# Reading an antibody interface on sporulation protein YqfC

The binder, an antibody Fv, covers a surface of *Ferroacidibacillus organovorans* sporulation protein YqfC made mostly of strands, where isoleucines and tyrosines lie beside charged residues. All structures and outcomes here are computed, and none is confirmed by experiment.

Target: MRRTWRERTERFAGDVLQIPKDTLSRLPRVTLIKDMQAVVENYTGIRSYGSQEICIAFVDQELVLQGEGMEIRSIYPEEIVIEGRILATAWRN

Starting design: VH: QVQLVESGPGLVQPSQSLSITCTVSGFSHTNHIDHWVRQSPGKGLEWLGVIHSFGLIYYNAAFISRLSITKDNSKSQVFFKMNSLQPNDTAVYYCDRGDLRKAFLQYWGQGTLVTVSA VL: DVLMTQSPLSLPVSLGDQASISCRSSQTPLHRRGQRYLEWYLQKPGQSPKLLIYKVSNRAYGVPDRFSGSGSGTDFTLKISRVEAEDLGVYYCFQRGDRTATFGGGTKLEIK

Here is the predicted structure of the unmutated complex.
Amino acid sequence: MRRTWRERTERFAGDVLQIPKDTLSRLPRVTLIKDMQAVVENYTGIRSYGSQEICIAFVDQELVLQGEGMEIRSIYPEEIVIEGRILATAWRN
Amino acid sequence: QVQLVESGPGLVQPSQSLSITCTVSGFSHTNHIDHWVRQSPGKGLEWLGVIHSFGLIYYNAAFISRLSITKDNSKSQVFFKMNSLQPNDTAVYYCDRGDLRKAFLQYWGQGTLVTVSA
Amino acid sequence: DVLMTQSPLSLPVSLGDQASISCRSSQTPLHRRGQRYLEWYLQKPGQSPKLLIYKVSNRAYGVPDRFSGSGSGTDFTLKISRVEAEDLGVYYCFQRGDRTATFGGGTKLEIK
């Protein structure tokens, strides 16, 4: 019984937090090229947009980009591309 | 069931403006894209422009000087206005809505015929 | 501006035949990862267009597997392995870029 806690934790994690390979490809991803470009993948929506702040929705989270002269370059099902001067990124629950 | 209904004037005199209202029901996603497309015998289907639920707008360059697309999300309505109509603007005008994450022309209205008198 | 050229303009077939419809873009679709947002729509008589294929080769929900899309570069093809009466109508290709979109001229699939 010394490993009962680990066995229950592993079973619980496997039942609730199991992440199949194709599910990992669906996690929120943000790729930054310096302060010039952000590529945002696996978003669920866009909450707001503007030259100084863009808010992108995910499941149970949102990403806030803060900057100057930001614009949405493109929106595709796979990704959103944002360009401009990106000064900060923050995740909010 | 998603339904789109275009409401427009039917007949327009030359040089006047066209206004069409697209009313959408049964679509529950808050992040959506609305397109305007027209169809004429001489030109087939033509894409005119798009408005995103968060307010970003793009127009076909050939129409940008006389086209305005606006929306009212609280009423689930999209508005199409085109100025300076001529007889070759006679067409069936469609609105279309889709999920932002799919970005294709998912749901089409039945279209509204607009005739510009000669 | 991107031009989309479809061929043939009219494709007469017998039921059960294979059918092949071509769509050519005047420019390679511009997307930073090389993705091609090329779609196929079917407009049956008296109806609005309906999505068949998206992103070159993906069938939309409910579209039978006798429809297949393919292509690369500037050349794209829609194939129907066995034409049925419900497949008759006008087929349009559609290409999206970052801020613009263009339809092909259409191909009418009709009975010989």

Numbering runs sequentially along each chain. Binder residues are marked VH or VL; unmarked residues are the target's. Each step alters the parent sequence, the best design so far.

## Step 1

Would you expect VH L56F with VL Y37L, K55Y and D98S to help engagement? No, they are predicted to hinder it. VH Phe56 adds contact with Ile75, but the VL substitutions remove salt bridges to Glu78 and Arg73 and hydrogen bonds to Glu78 and Tyr76. Those polar losses may outweigh the added packing.

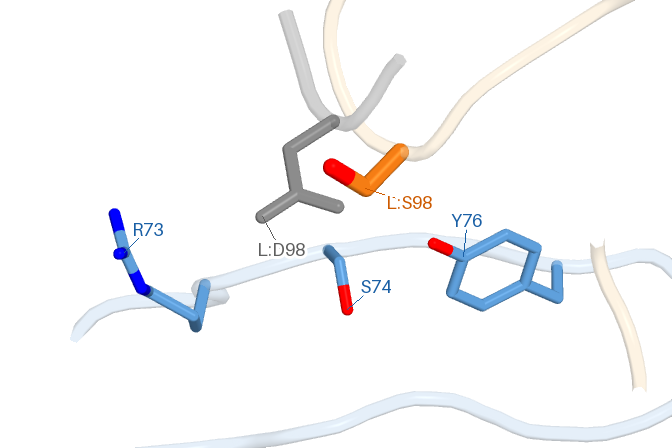
VL D98S (old side chain gray, new orange) is shown with target Arg73, Ser74 and Tyr76 (blue). The close-ups each come from a single predicted structure, whose polar contacts are dashed; a bond that most other predictions lack is treated as absent in the text.

## Step 2

If we introduce VH R101M and K102L, should the binder improve? Yes, improvement is expected, and both carry forward. In CDR-H3, VH Met101 keeps arginine's contacts with Tyr43 and Thr44 and adds Pro77, while VH Leu102 remains peripheral. Nonpolar side chains plausibly suit these tyrosine and proline rings.

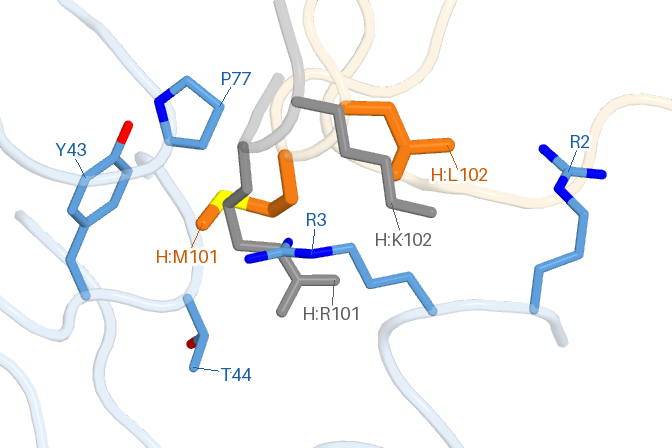
VH R101M and K102L appear with Tyr43, Thr44 and Pro77.

## Step 3

If the parent sequence acquires VH G55D and L102V with VL R32S and Y37P, which way does binding move? Downward, the prediction says. In CDR-L1, VL Ser32 loses Val39 and trades a salt bridge with Glu79 for a hydrogen bond. VL Pro37 gives up Pro77 and Glu78. Shorter side chains seem to cover this acidic region less well.

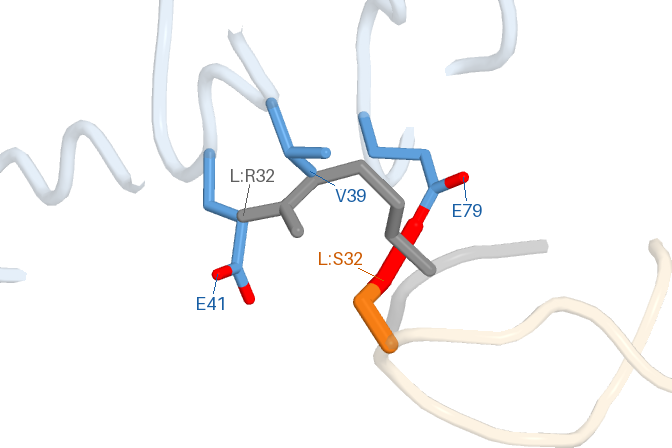
VL R32S appears with Val39, Glu41 and Glu79, the old binder overlaid on the new pose.

## Step 4

Do VH D99E and VL R36N strengthen the binder's hold? Yes, predicted binding strengthens, and both are kept. Neither position touches the target steadily, before or after. VL Arg96 gains contact with Tyr76, but the contacts do not clearly explain the improvement.

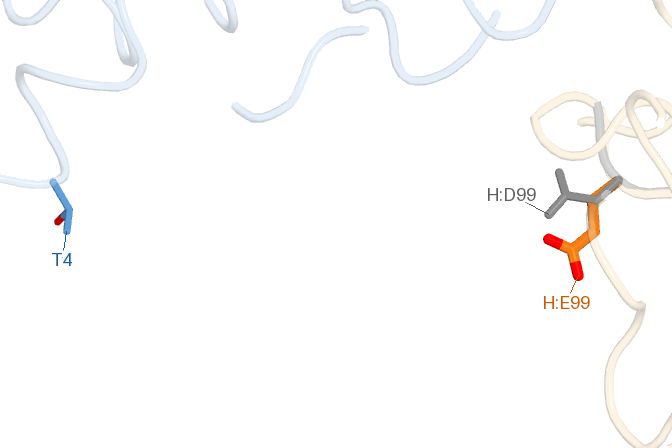
VH D99E is drawn with Thr4.

## Step 5

Would you expect VH N31R and VL R99M to help? No, they are predicted to hinder engagement severely. In the parent, VH Asn31 hydrogen-bonds to the Ile46 backbone and VL Arg99 pairs with Glu71. Either could matter, but the variant cannot be placed reliably, so its contacts are unknown.

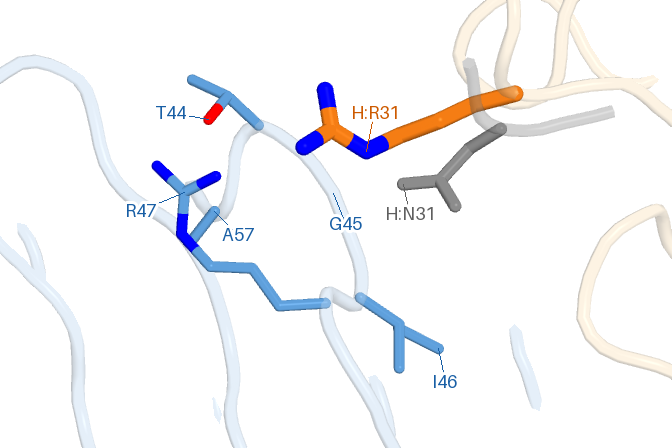
VH N31R is shown with Gly45, Ile46 and Arg47.

## Step 6

Should introducing VH L56K and Y58Q improve the binder? No, expect a steep decline. In CDR-H2, VH Lys56 exchanges packing against Ile72 for a backbone hydrogen bond and takes over the Glu71 salt bridge from VL Arg99. VH Gln58 loses tyrosine's hydrogen bond to the Ile72 backbone. A charge may fit this largely hydrophobic patch poorly.

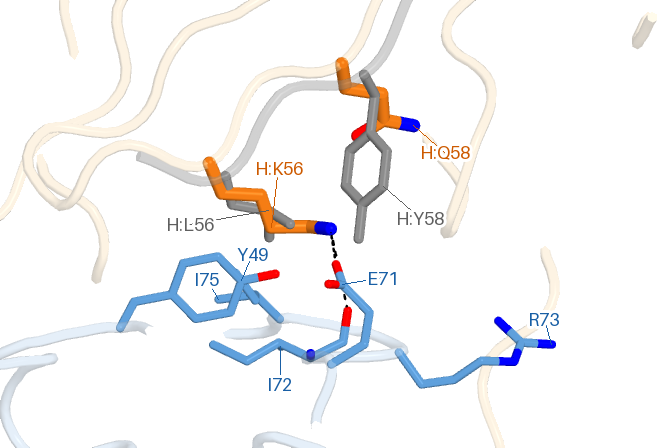
VH L56K and Y58Q appear with Tyr49, Glu71 and Ile72.

## Step 7

Suppose the parent sequence gains VH L56K and VL G97L: where does binding go? Sharply downward, as modelled. VL Leu97, like glycine, only grazes Tyr76. VH Lys56 again takes Glu71 and stops packing against Ile72, making it the likelier cause, though it is never tested alone.

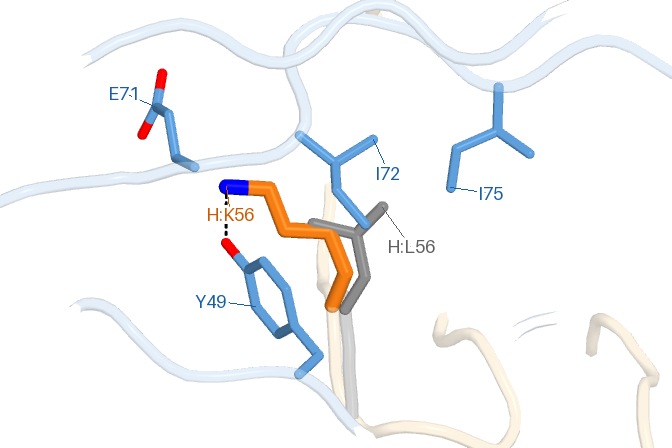
VH L56K is drawn with Tyr49, Glu71, Ile72 and Ile75.

## Step 8

Do VL R32Y and Q35I tighten the hold? No, predicted binding weakens. VL Ile35 preserves contact with Glu78. VL Tyr32 still lies against Glu79 but loses the salt bridge and Val39, suggesting that arginine's charge and reach are useful.

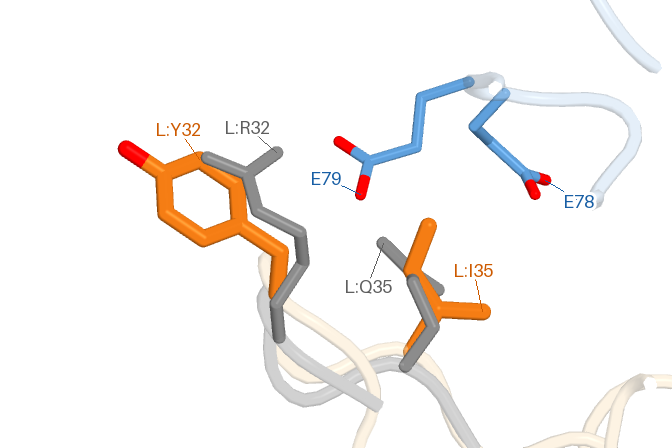
VL R32Y and Q35I appear with Glu78 and Glu79, the old binder overlaid on the new pose.

## Step 9

Would VH Y58W and L102M with VL R32L and Q35R aid engagement? No, they are expected to hinder it. VH Trp58 swaps a hydrogen bond to Ile72 for packing against Ser74 and Ile75. VL Leu32 only brushes Val39 and Glu79. VL Arg35 supplies a replacement salt bridge to Glu79, apparently without making up the losses.

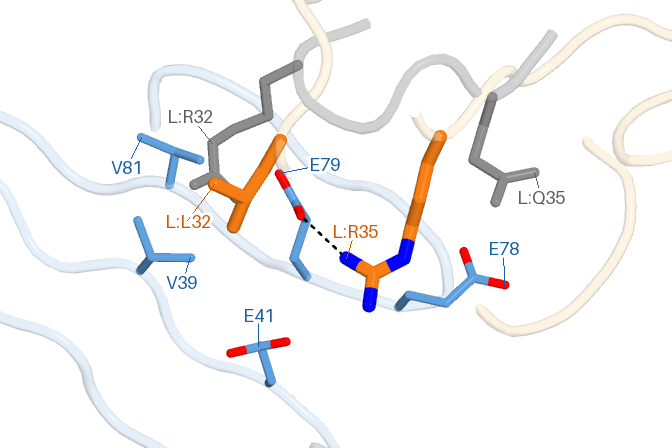
VL R32L and Q35R are shown with Val39, Glu78 and Glu79.

## Step 10

If we introduce VH N31F, L56V and A103I with VL H31W, should the binder improve? No, expect a large decline. The original residues touch Gly45 and Ile46, Tyr49 and Ile72, Pro77, and Tyr76, respectively. Added bulk may disrupt the fit, but no dependable pose emerges to show how.

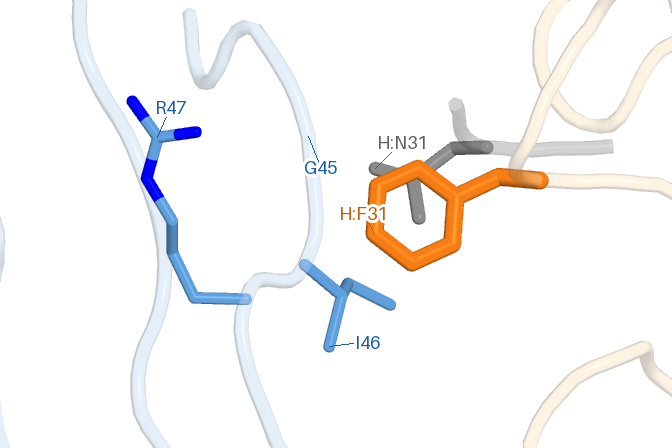
VH N31F appears with Gly45, Ile46 and Arg47.

## Step 11

With VH H52Y and Y58V plus VL A60Y and G97L, which way does binding move? Upward, by prediction, and all four join the parent sequence. VH Tyr52 retains Ile75, VL Tyr60 makes no steady contact, and VL Leu97 skims Tyr76. VH Val58 loses the hydrogen bond to the Ile72 backbone, but VL Arg99 gains one, and VL Asp98 pairs backbone to backbone with Ile75. Closer pairing of CDR-L3 with this strand may explain the gain.

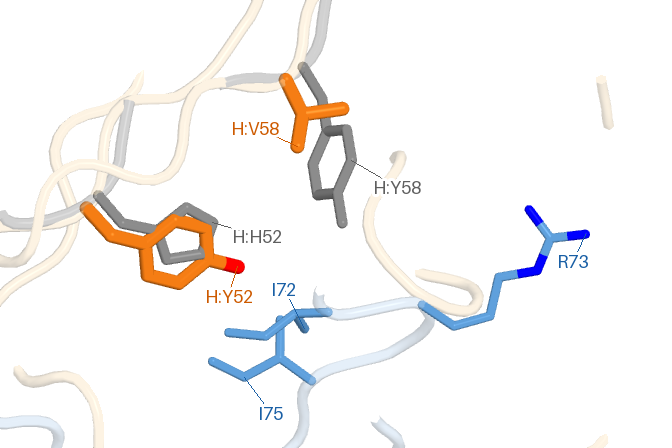
VH H52Y and Y58V are drawn with Ile72, Arg73 and Ile75.

## Step 12

Do VH E99D, M101R and L102T with VL Q35I strengthen binding? No, computed binding is much weaker. VH Arg101 keeps Thr44 but loses Tyr43, the pose shifts, and the backbone pairing with Ile75 disappears. Undoing substitutions from steps 2 and 4 probably contributes.

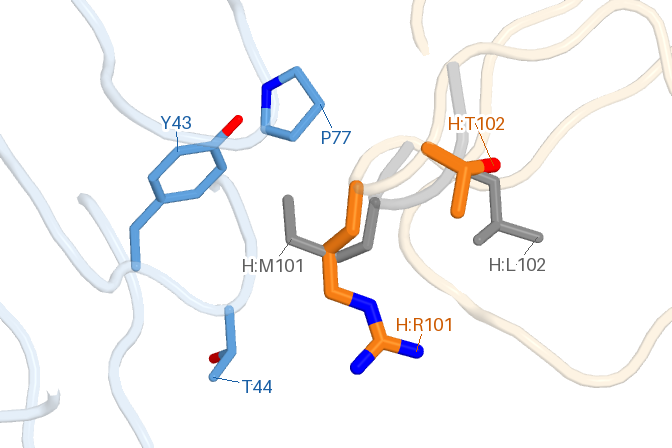
VH M101R and L102T appear with Tyr43, Thr44 and Pro77.

## Step 13

Would you expect VH F54G, G55A and L56V with VL D98Y to help? No, predicted engagement falls greatly, leaving no trustworthy pose. In the parent, VH Phe54 nestles among Ile46, Tyr49, Ile72 and Ile75, while VL Asp98 lies along Ser74 to Tyr76. Glycine cannot fill the ring's place, a plausible but unisolated cause.

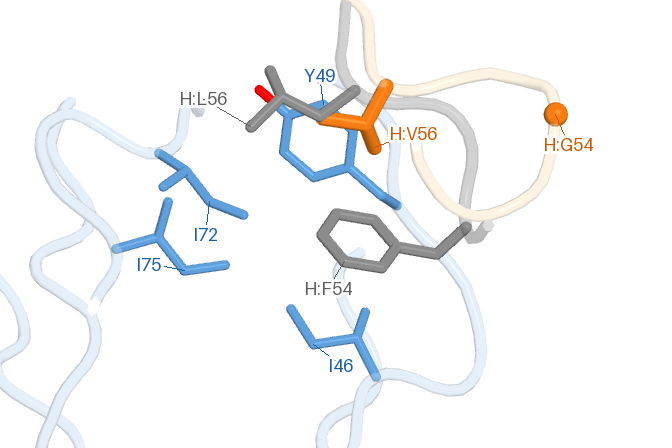
VH L56V and F54G appear with Ile46, Tyr49, Ile72 and Ile75, the variant overlaid on the earlier pose.

## Step 14

Should VL Y37F and R96L improve the binder? No, expect no meaningful change, so the parent sequence stays. In a shifted pose, VL Phe37 keeps Tyr76 and Pro77 but loses Glu78, while VL Leu96 meets Tyr76 more fully. The hydrogen bond to Glu78 may be dispensable, or the new packing may offset its loss.

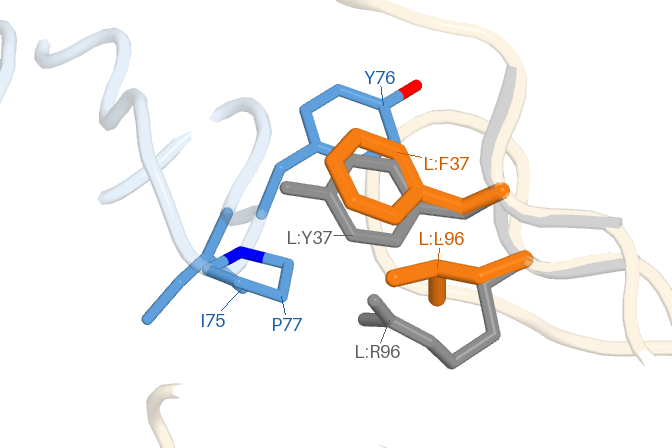
VL Y37F and R96L appear with Ile75, Tyr76 and Pro77, the old binder overlaid on the new pose.

## Step 15

If the parent sequence takes VH L100F and L102Y with VL R32G and D98V, where does binding go? Far downward, the prediction says. The pose shifts and VH Phe100 settles against Tyr43 and Ile75. However, VL Gly32 forfeits Val39 and the Glu79 salt bridge, and VL Val98 loses backbone hydrogen bonds to Ile75 and Tyr76. These losses likely dominate.

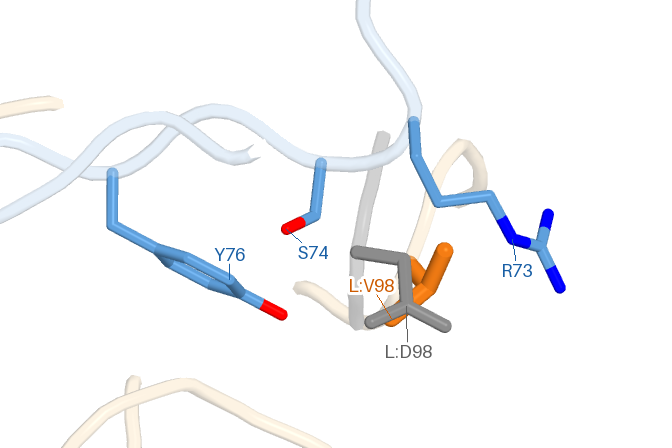
VL D98V is shown with Arg73, Ser74 and Tyr76.

## What this target wants

The best design comes from step 11 and is predicted to bind far better than the start, with a confidently modelled interface. It carries VH H52Y, Y58V, D99E, R101M and K102L, and VL R36N, A60Y and G97L.

Final design: VH: QVQLVESGPGLVQPSQSLSITCTVSGFSHTNHIDHWVRQSPGKGLEWLGVIYSFGLIVYNAAFISRLSITKDNSKSQVFFKMNSLQPNDTAVYYCDRGELMLAFLQYWGQGTLVTVSA VL: DVLMTQSPLSLPVSLGDQASISCRSSQTPLHRRGQNYLEWYLQKPGQSPKLLIYKVSNRYYGVPDRFSGSGSGTDFTLKISRVEAEDLGVYYCFQRLDRTATFGGGTKLEIK

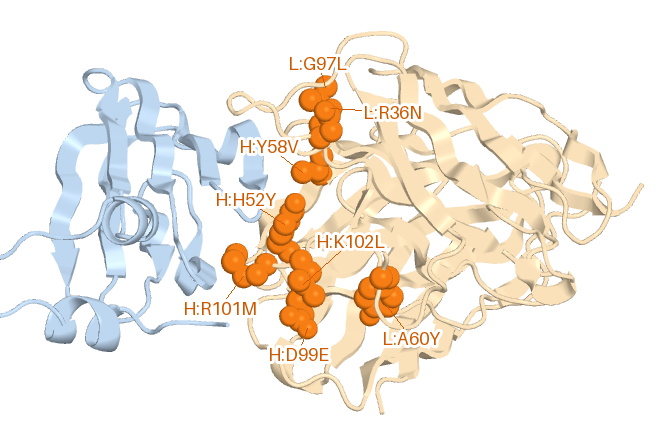
The final complex shows the target in pale blue, the binder in pale orange and substituted side chains as orange spheres.

The predictions favor aromatic or aliphatic side chains on the hydrophobic strands: VH Tyr52, Phe54 and Leu56 cover the patch around target Ile72 and Ile75, and VH Met101 meets Tyr43. They favor positive charges opposite the glutamates, with VL Arg32 at Glu79, VL Arg33 at Glu41 and Glu79, and VL Lys55 at Glu78. An aromatic ring at VL 37 covers Tyr76 and Pro77, while VH Asn31 and VL Asp98 hydrogen-bond to the target's backbone.

Because substitutions come in groups, individual effects remain inferences. Still, the predictions argue against lysine at VH 56, bulky residues at VH 31, removing the VH Phe54 ring, and replacing VL Arg32 or VL Asp98.